# Fitting a Small Binder to a UspA Domain: A Strand, a Helix and a Tryptophan

## How the starting design sits

The target is a bacterial UspA domain-containing protein, a member of the universal stress protein family. The binder is a single chain of 80 residues.

Target sequence: MGFPSNWLIATNGSKYASEAVKHAGLLSSLLNNKPTVTILVVADNKESEDTAKGIVEMAKFLFETNSGPEMDPELAVEIGEPGKTIIKTAEKLGCDQIFIGGADFKWDINDGKPGGISNYIIDKFNGVITVVK

Starting design: QNVVIIVKPDGPEDIKEVISKVPKLAKDDDWVQVFVKTPGGQSFYFAFKNKDEPYIGASANEEFSELFEAFAKEFLKELQ

Here is the predicted structure of the unmutated complex.
Amino acid sequence: MGFPSNWLIATNGSKYASEAVKHAGLLSSLLNNKPTVTILVVADNKESEDTAKGIVEMAKFLFETNSGPEMDPELAVEIGEPGKTIIKTAEKLGCDQIFIGGADFKWDINDGKPGGISNYIIDKFNGVITVVK
Amino acid sequence: QNVVIIVKPDGPEDIKEVISKVPKLAKDDDWVQVFVKTPGGQSFYFAFKNKDEPYIGASANEEFSELFEAFAKEFLKELQ
């Protein structure tokens, strides 16, 4: 089994989500075999879709600033509930790693209690999950 | 900045590539934490602040076991 090669970076433009984007960029720069990368923003509704497009463009810039020019991430904006939409998108694209910000991440992920979006993703996604907080 | 990586491997060898790349991202004051969740329901926890200061432990609900020792050996080998 090799290093994850098909990445989803989920962001909402927040501080911690932006750190996750930077981290993924830096990690990609260290790899000889470059991954396929998709950056995803989930909009709550159609009215916020234009804002989400702005967020994803900023995330692309932030990623490329850290990865260098040879990466060409795909950009996606989807409408829906963030946790479910992130999982659905990762499955549709065949992603083997998800990067997320951990503003709501709780240290003890074994307590079984509902957490934020990051705890939902950790529970439901069968690949590698990287949380930056 | 803290980085937490959750992996769900079938065995110790499956984490080699993750562990070998993770120390390169650690800075002097940053922590990198790797949580291993196995299909058998075991959870293991490895952490380091920089390449030279590894910390190895289990979650509060797990005990040291033969499987944990195998993961720990692989983790330490990749830090050489």

Every structure and every verdict on binding below is computed; nothing here has been measured at the bench.

The starting design meets the target through three main elements. Its first strand runs beside the target strand V128 to K133. The backbones of N2, V4 and I6 hydrogen-bond with the backbones of target K133, V131 and I129, while the side chain of I6 rests on target I122 and I129, and V3 lies against target H23. Just after the strand, the side chain of K8 hydrogen-bonds to the backbone of target I122 and F125.

The binder's first helix supplies the second element. L25 sits among target H23, L26, L27 and L30, and E17, V18 and K21 lie near target F3. The third element is a trio from strands 2 and 3, Q33, F35 and Y45, gathered around target W107. Most of this surface is nonpolar, with charge at its edges, notably target E19 and K133.

## The first strand and the tryptophan

The first mutant combines N2D and I5V in strand 1 with F35I in strand 2. It is predicted to strengthen binding, and it becomes the best design so far. D2 keeps the backbone hydrogen bond with target K133 that N2 had, and its side chain now rests against that lysine. V5 touches target V128, I129 and T130 as lightly as I5 did, and I35 still covers target W107. Opposite charges at D2 and K133 may help, but the three substitutions came together, so none can be credited alone.

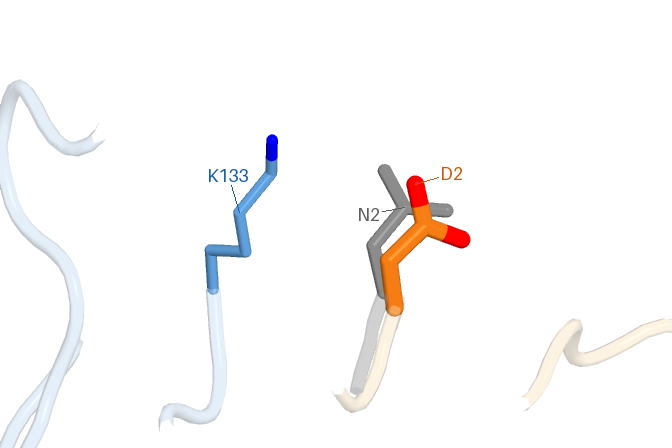
Close-up of N2D beside target K133, with the old side chain in gray, the new one in orange and the target's residue in blue. Only one of the repeated predictions is pictured each time, with dashes for its possible hydrogen bonds; the description keeps to bonds found in a majority of the models.

The next mutant carries D2N, L25N in helix 1 and Y45H in strand 3. It ranks far worse, and the best design so far stands. The model no longer places this binder with confidence, so its new contacts cannot be read. Before the change, D2 lay against target K133, L25 against H23, L27 and L30, and Y45 against I109. Asparagine already served at position 2 in the starting design, so a likelier culprit is polar N25 facing leucines, though the set does not isolate it.

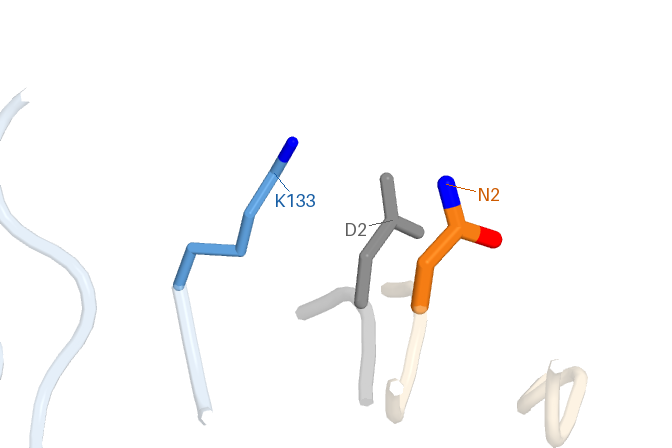
D2N laid onto the earlier design's pose, with target K133.

## The N-terminal loop

Here Q1Y, in the loop before strand 1, is paired with K37S in strand 2. Predicted binding is reduced, and the pair is not kept. Q1 had rested on target E19; Y1 leans on K133 instead. K37 had only grazed target W107 and I122, and S37 makes no lasting contact with the target. Serine is much shorter than lysine, which probably explains that second loss, but how much each substitution costs is unknown.

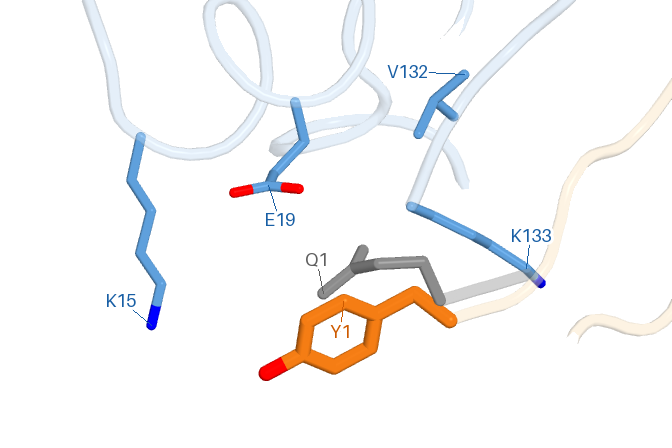
Close-up of Q1Y, with target K15, E19, V132 and K133.

Another mutant brings together Q1M, G11S in a loop and E62D in helix 2. The predicted effect is strongly negative, and the design before it remains the reference. Q1 had been in contact with target E19, whereas G11 and E62 had no steady contact with the target at all. With the mutant's docking now uncertain, the contacts offer no clear reason for so large a drop.

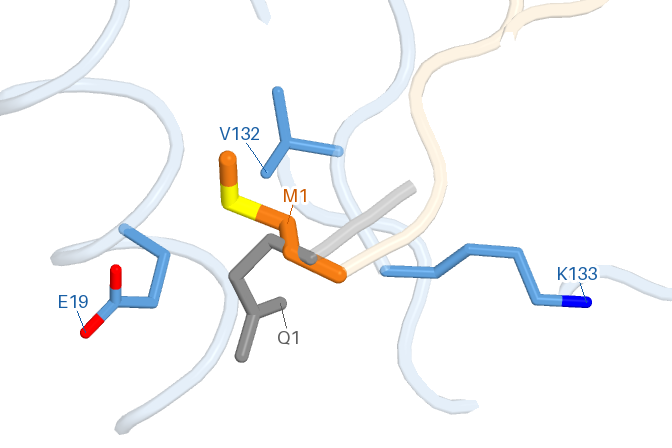
Close-up of Q1M, with target E19, V132 and K133.

## The nonpolar core and its rim

This mutant joins I6T in strand 1, L25N in helix 1 and Y45F in strand 3. It is predicted to weaken binding greatly, so nothing is carried forward. I6 had filled the space beside target I122 and I129, L25 had met H23, L27 and L30, and Y45 had covered I109. The prediction finds no dependable arrangement for the new side chains. Threonine and asparagine both put polar groups against nonpolar neighbors, a plausible cause. Y45F is a milder change, but its share cannot be separated.

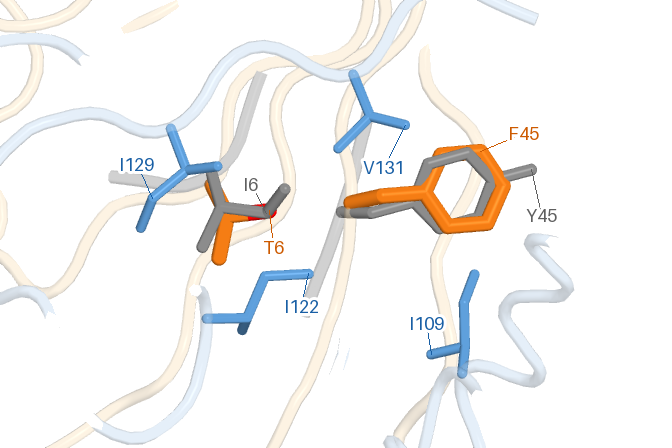
Y45F and I6T laid onto the earlier design's pose, with target I109, I122, I129 and V131.

A60K stands alone, in a loop at the rim. The mutant ranks worse, and A60 is retained. Alanine here makes only a slight contact with target I109; with lysine, the binder's placement becomes unreliable. The likely problem is a long, charged side chain beside a nonpolar isoleucine.

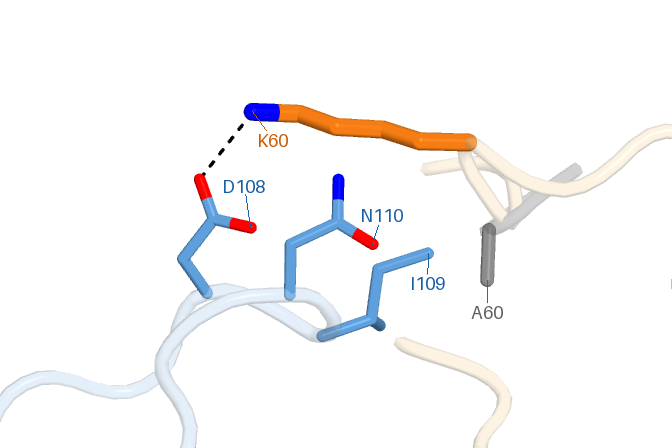
Close-up of A60K, with target D108, I109 and N110.

Two arginines come next: V22R in helix 1 and Y45R in strand 3. Predicted binding is much reduced, and both are dropped. V22 had lightly touched target F3, and Y45 had lain on I109. The mutant has no trustworthy pose. Adding two positive charges where the target offers nonpolar side chains is a reasonable explanation, though the pair does not show which arginine matters more.

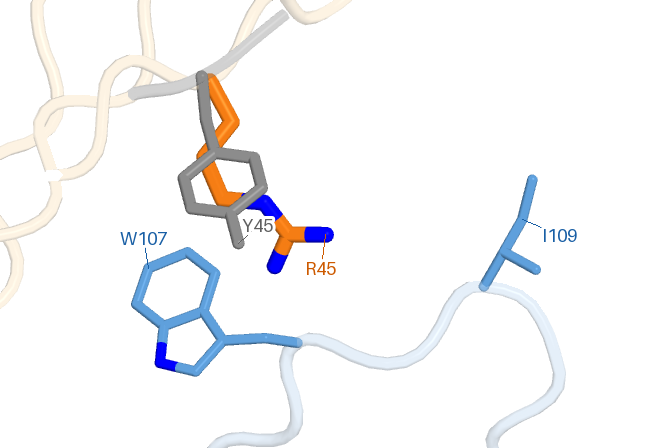
Close-up of Y45R, with target W107 and I109.

I6T now returns, this time with K21Q in helix 1. The mutant ranks far worse, leaving the best design so far unchanged. I6 had been set against target I122 and I129, and K21 against P4 and V128; neither replacement can be located confidently. The backbone hydrogen bond at position 6 does not depend on the side chain's identity, so the smaller, more polar threonine side chain is the more suspect feature. K21Q may still contribute.

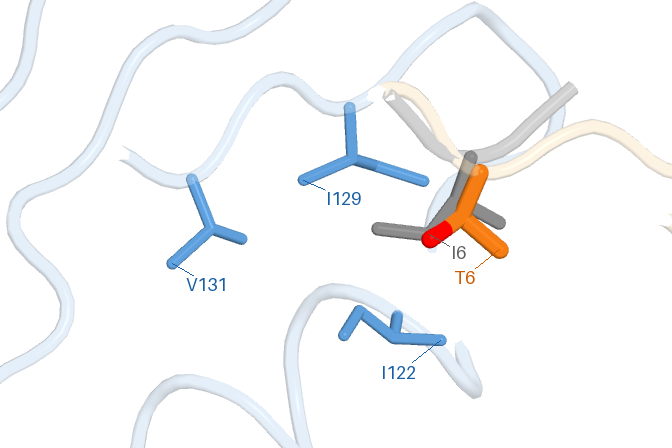
I6T laid onto the earlier design's pose, with target I122, I129 and V131.

## Strand 1 and the face of helix 1

D2E, at the start of strand 1, is combined with A60V in the rim loop. The predicted effect is negative, and D2 and A60 both stay. E2 keeps the backbone hydrogen bond and the side-chain contact with target K133, and even adds a salt bridge to it. V60 loses the faint touch on target I109. The gain at K133 looks favorable on paper, so the contacts do not account for the lower rank.

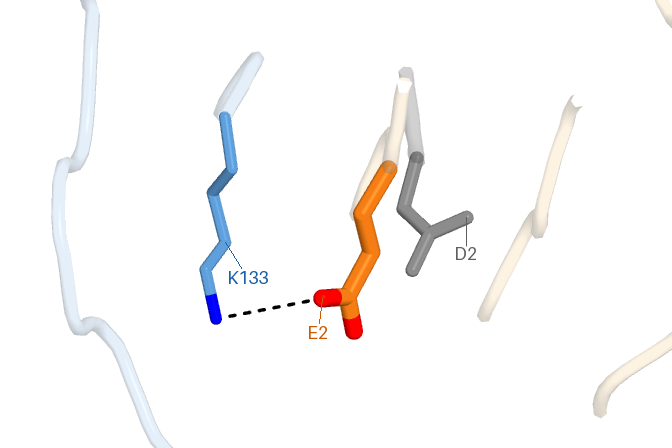
Close-up of D2E, with target K133.

The following mutant pairs P23L in helix 1 with G57E in strand 4. It is predicted to bind far less well and is set aside. P23 had rested on target F3 and L27, while G57 had no steady contact with the target. The modelled complex is no longer well defined. Leucine is nonpolar, as proline is, so lost nonpolar character is not the answer, and the cause remains open.

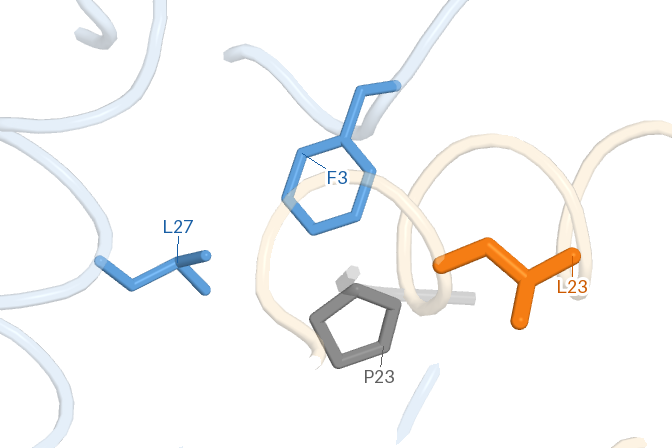
P23L laid onto the earlier design's pose, with target F3 and L27.

V5M is a single substitution in the middle of strand 1. Predicted binding falls sharply, and valine remains. V5 had made only light contact with target V128, I129 and T130, yet methionine leaves the binder without a reliable position. Both valine and the starting isoleucine are more compact than methionine, so the longer side chain may simply not fit.

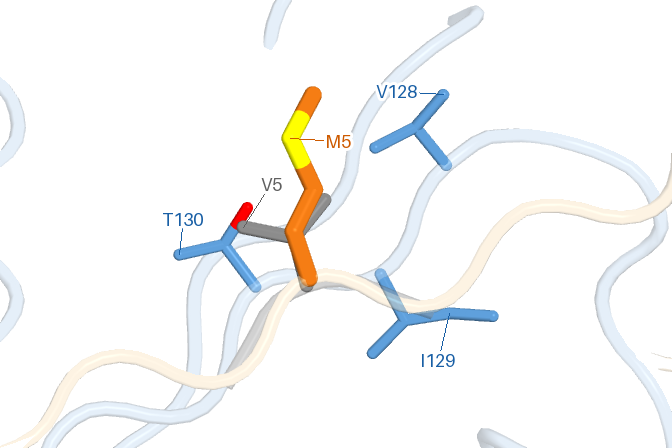
Close-up of V5M, with target V128, I129 and T130.

V3A, also alone, trims a side chain near the start of the same strand. This mutant ranks far worse, and V3 is kept. Valine had lain against target H23; with alanine, the model loses its confident placement of the binder. The smaller side chain probably gives up useful nonpolar contact.

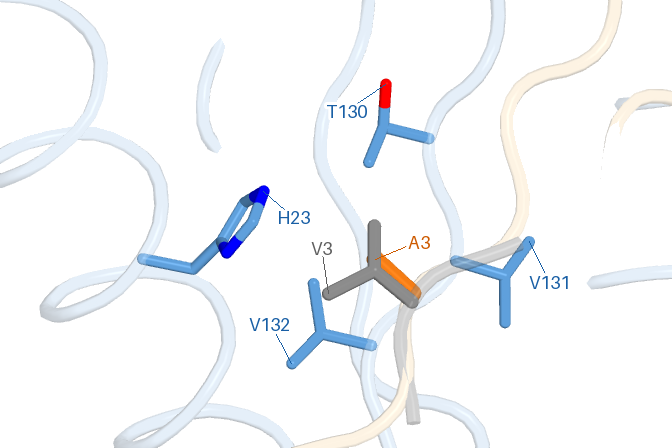
Close-up of V3A, with target H23, T130, V131 and V132.

L25A makes a similar trim in helix 1. Here the predicted effect is positive, and the mutant becomes the best design so far. L25 had touched target H23, L27 and L30; A25 touches L26 and L27. Elsewhere on the helix, V22 now sits firmly against target F3. A smaller side chain may let the helix settle differently, and since this substitution was made alone, the gain belongs to it.

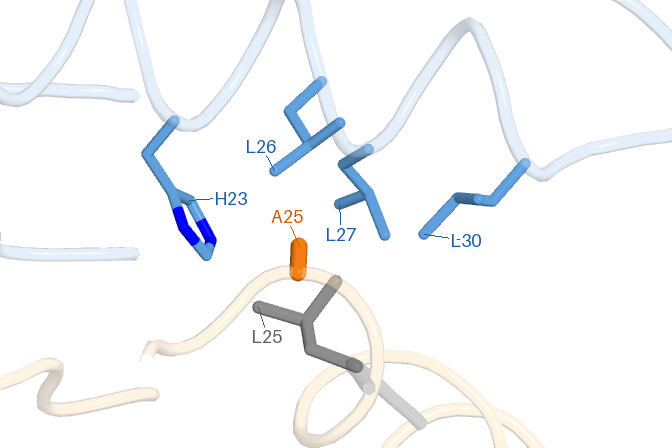
Close-up of L25A, with target H23, L26, L27 and L30.

## Helix 1 against F3

On this new background, one mutant combines D14M and V22P in helix 1 with A60D in the rim loop. It ranks far worse, and none of the three is adopted. D14 had contacted target M1, V22 had covered F3, and A60 had brushed N110. The mutant's pose is not dependable. Proline is poorly suited to the interior of a helix, which may be the main fault, but the other two substitutions could also contribute.

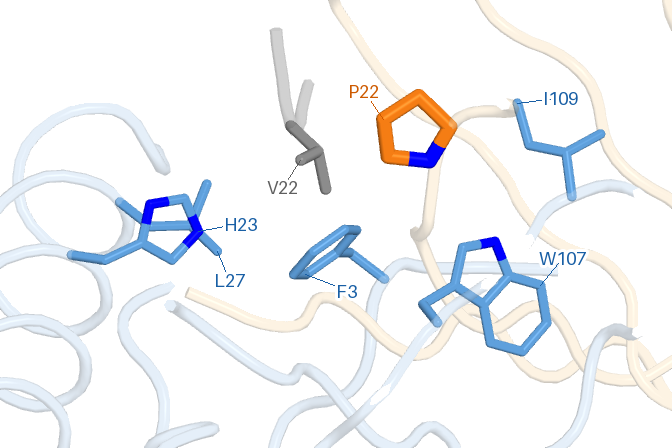
V22P laid onto the earlier design's pose, with target F3, H23, L27, W107 and I109.

Q1P in the N-terminal loop is joined by K21E in helix 1. Together they are predicted to strengthen binding by a wide margin, and the pair is carried forward as the best design so far. Q1 had rested on target V132; P1 keeps that contact and adds E19. E21 meets the same target residues, F3 and L31, as K21 did. One added contact hardly explains so large a gain, and the credit cannot be divided between the two.

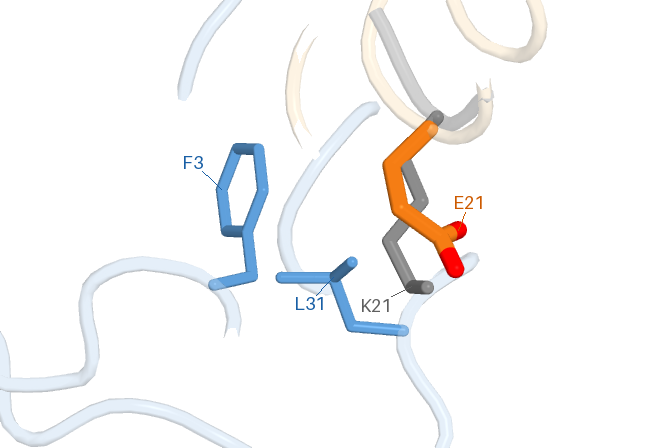
Close-up of K21E, with target F3 and L31.

The next mutant holds V7I in strand 1, V22G in helix 1 and K37R in strand 2. Predicted binding is greatly reduced, and the design before it stands. V7 had lain on target V128, V22 on F3 and K37 on I122. No confident arrangement replaces them. Glycine has no side chain to cover F3, a probable part of the loss, while V7I and K37R keep the general character of the residues they replace.

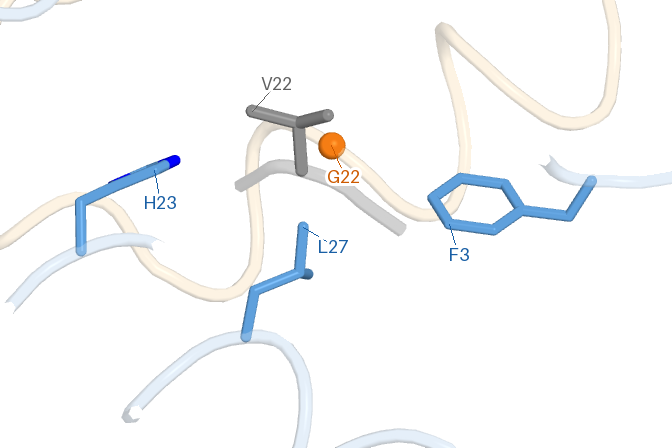
Close-up of V22G, with target F3, H23 and L27.

V22M tests the same helix position alone. The mutant is predicted to bind far less well, and V22 stays. Methionine keeps the contact with target F3 and reaches L27 and T130 as well. By contacts alone it should look better, so they do not explain the result; touching more of the target is not the same as ranking higher.

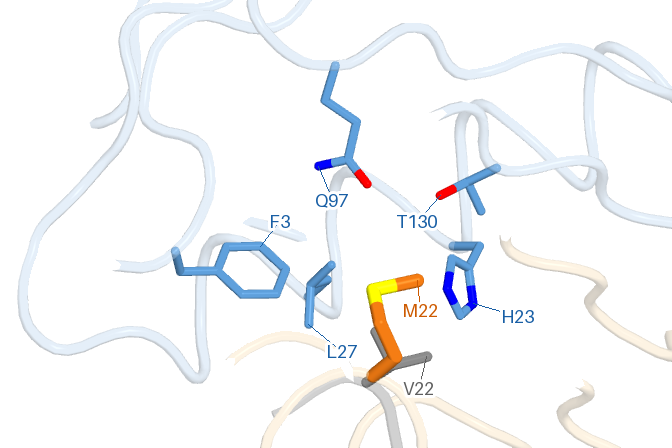
Close-up of V22M, with target F3, H23, L27, Q97 and T130.

## The finished interface

The overall best is the design carrying N2D, I5V, F35I, L25A, Q1P and K21E. It ranks far better than the starting design, and its modelled interface is confident.

Final design: PDVVVIVKPDGPEDIKEVISEVPKAAKDDDWVQVIVKTPGGQSFYFAFKNKDEPYIGASANEEFSELFEAFAKEFLKELQ

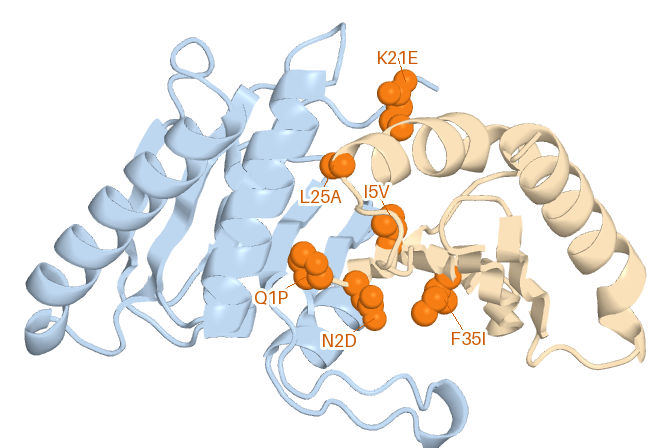
The whole final complex, with the target in pale blue, the binder in pale orange and the side chains that differ from the start as orange spheres.

## What this target wants from a binder

The predictions favor a binder whose first strand pairs with target residues I129 to K133 and keeps compact, nonpolar side chains. V3 should stay larger than alanine. Position 5 accepts valine or isoleucine but not methionine. I6 belongs beside target I122 and I129, and threonine there appears only in mutants that fail, though never alone. At position 2, aspartate suits the neighborhood of target K133; asparagine is workable, and glutamate's salt bridge brings no visible benefit.

Helix 1 needs a close nonpolar fit. Alanine at 25 is favored over leucine, and asparagine is best avoided, since both mutants carrying it do badly. V22, facing target F3, is the least forgiving position: methionine fails alone, and arginine, proline and glycine fail in company. At position 21, both lysine and glutamate are compatible with good designs.

Around target W107 and I109, isoleucine at 35 and tyrosine at 45 are the safer choices, though the evidence at both comes only from combined substitutions. Alanine at 60 should stay small and uncharged; lysine there is harmful by itself. Proline at position 1 appears in the best design, but its share of the gain is unresolved.

Above all, the predictions advise against placing polar or charged side chains on the nonpolar core, and against judging a substitution by how many contacts it adds.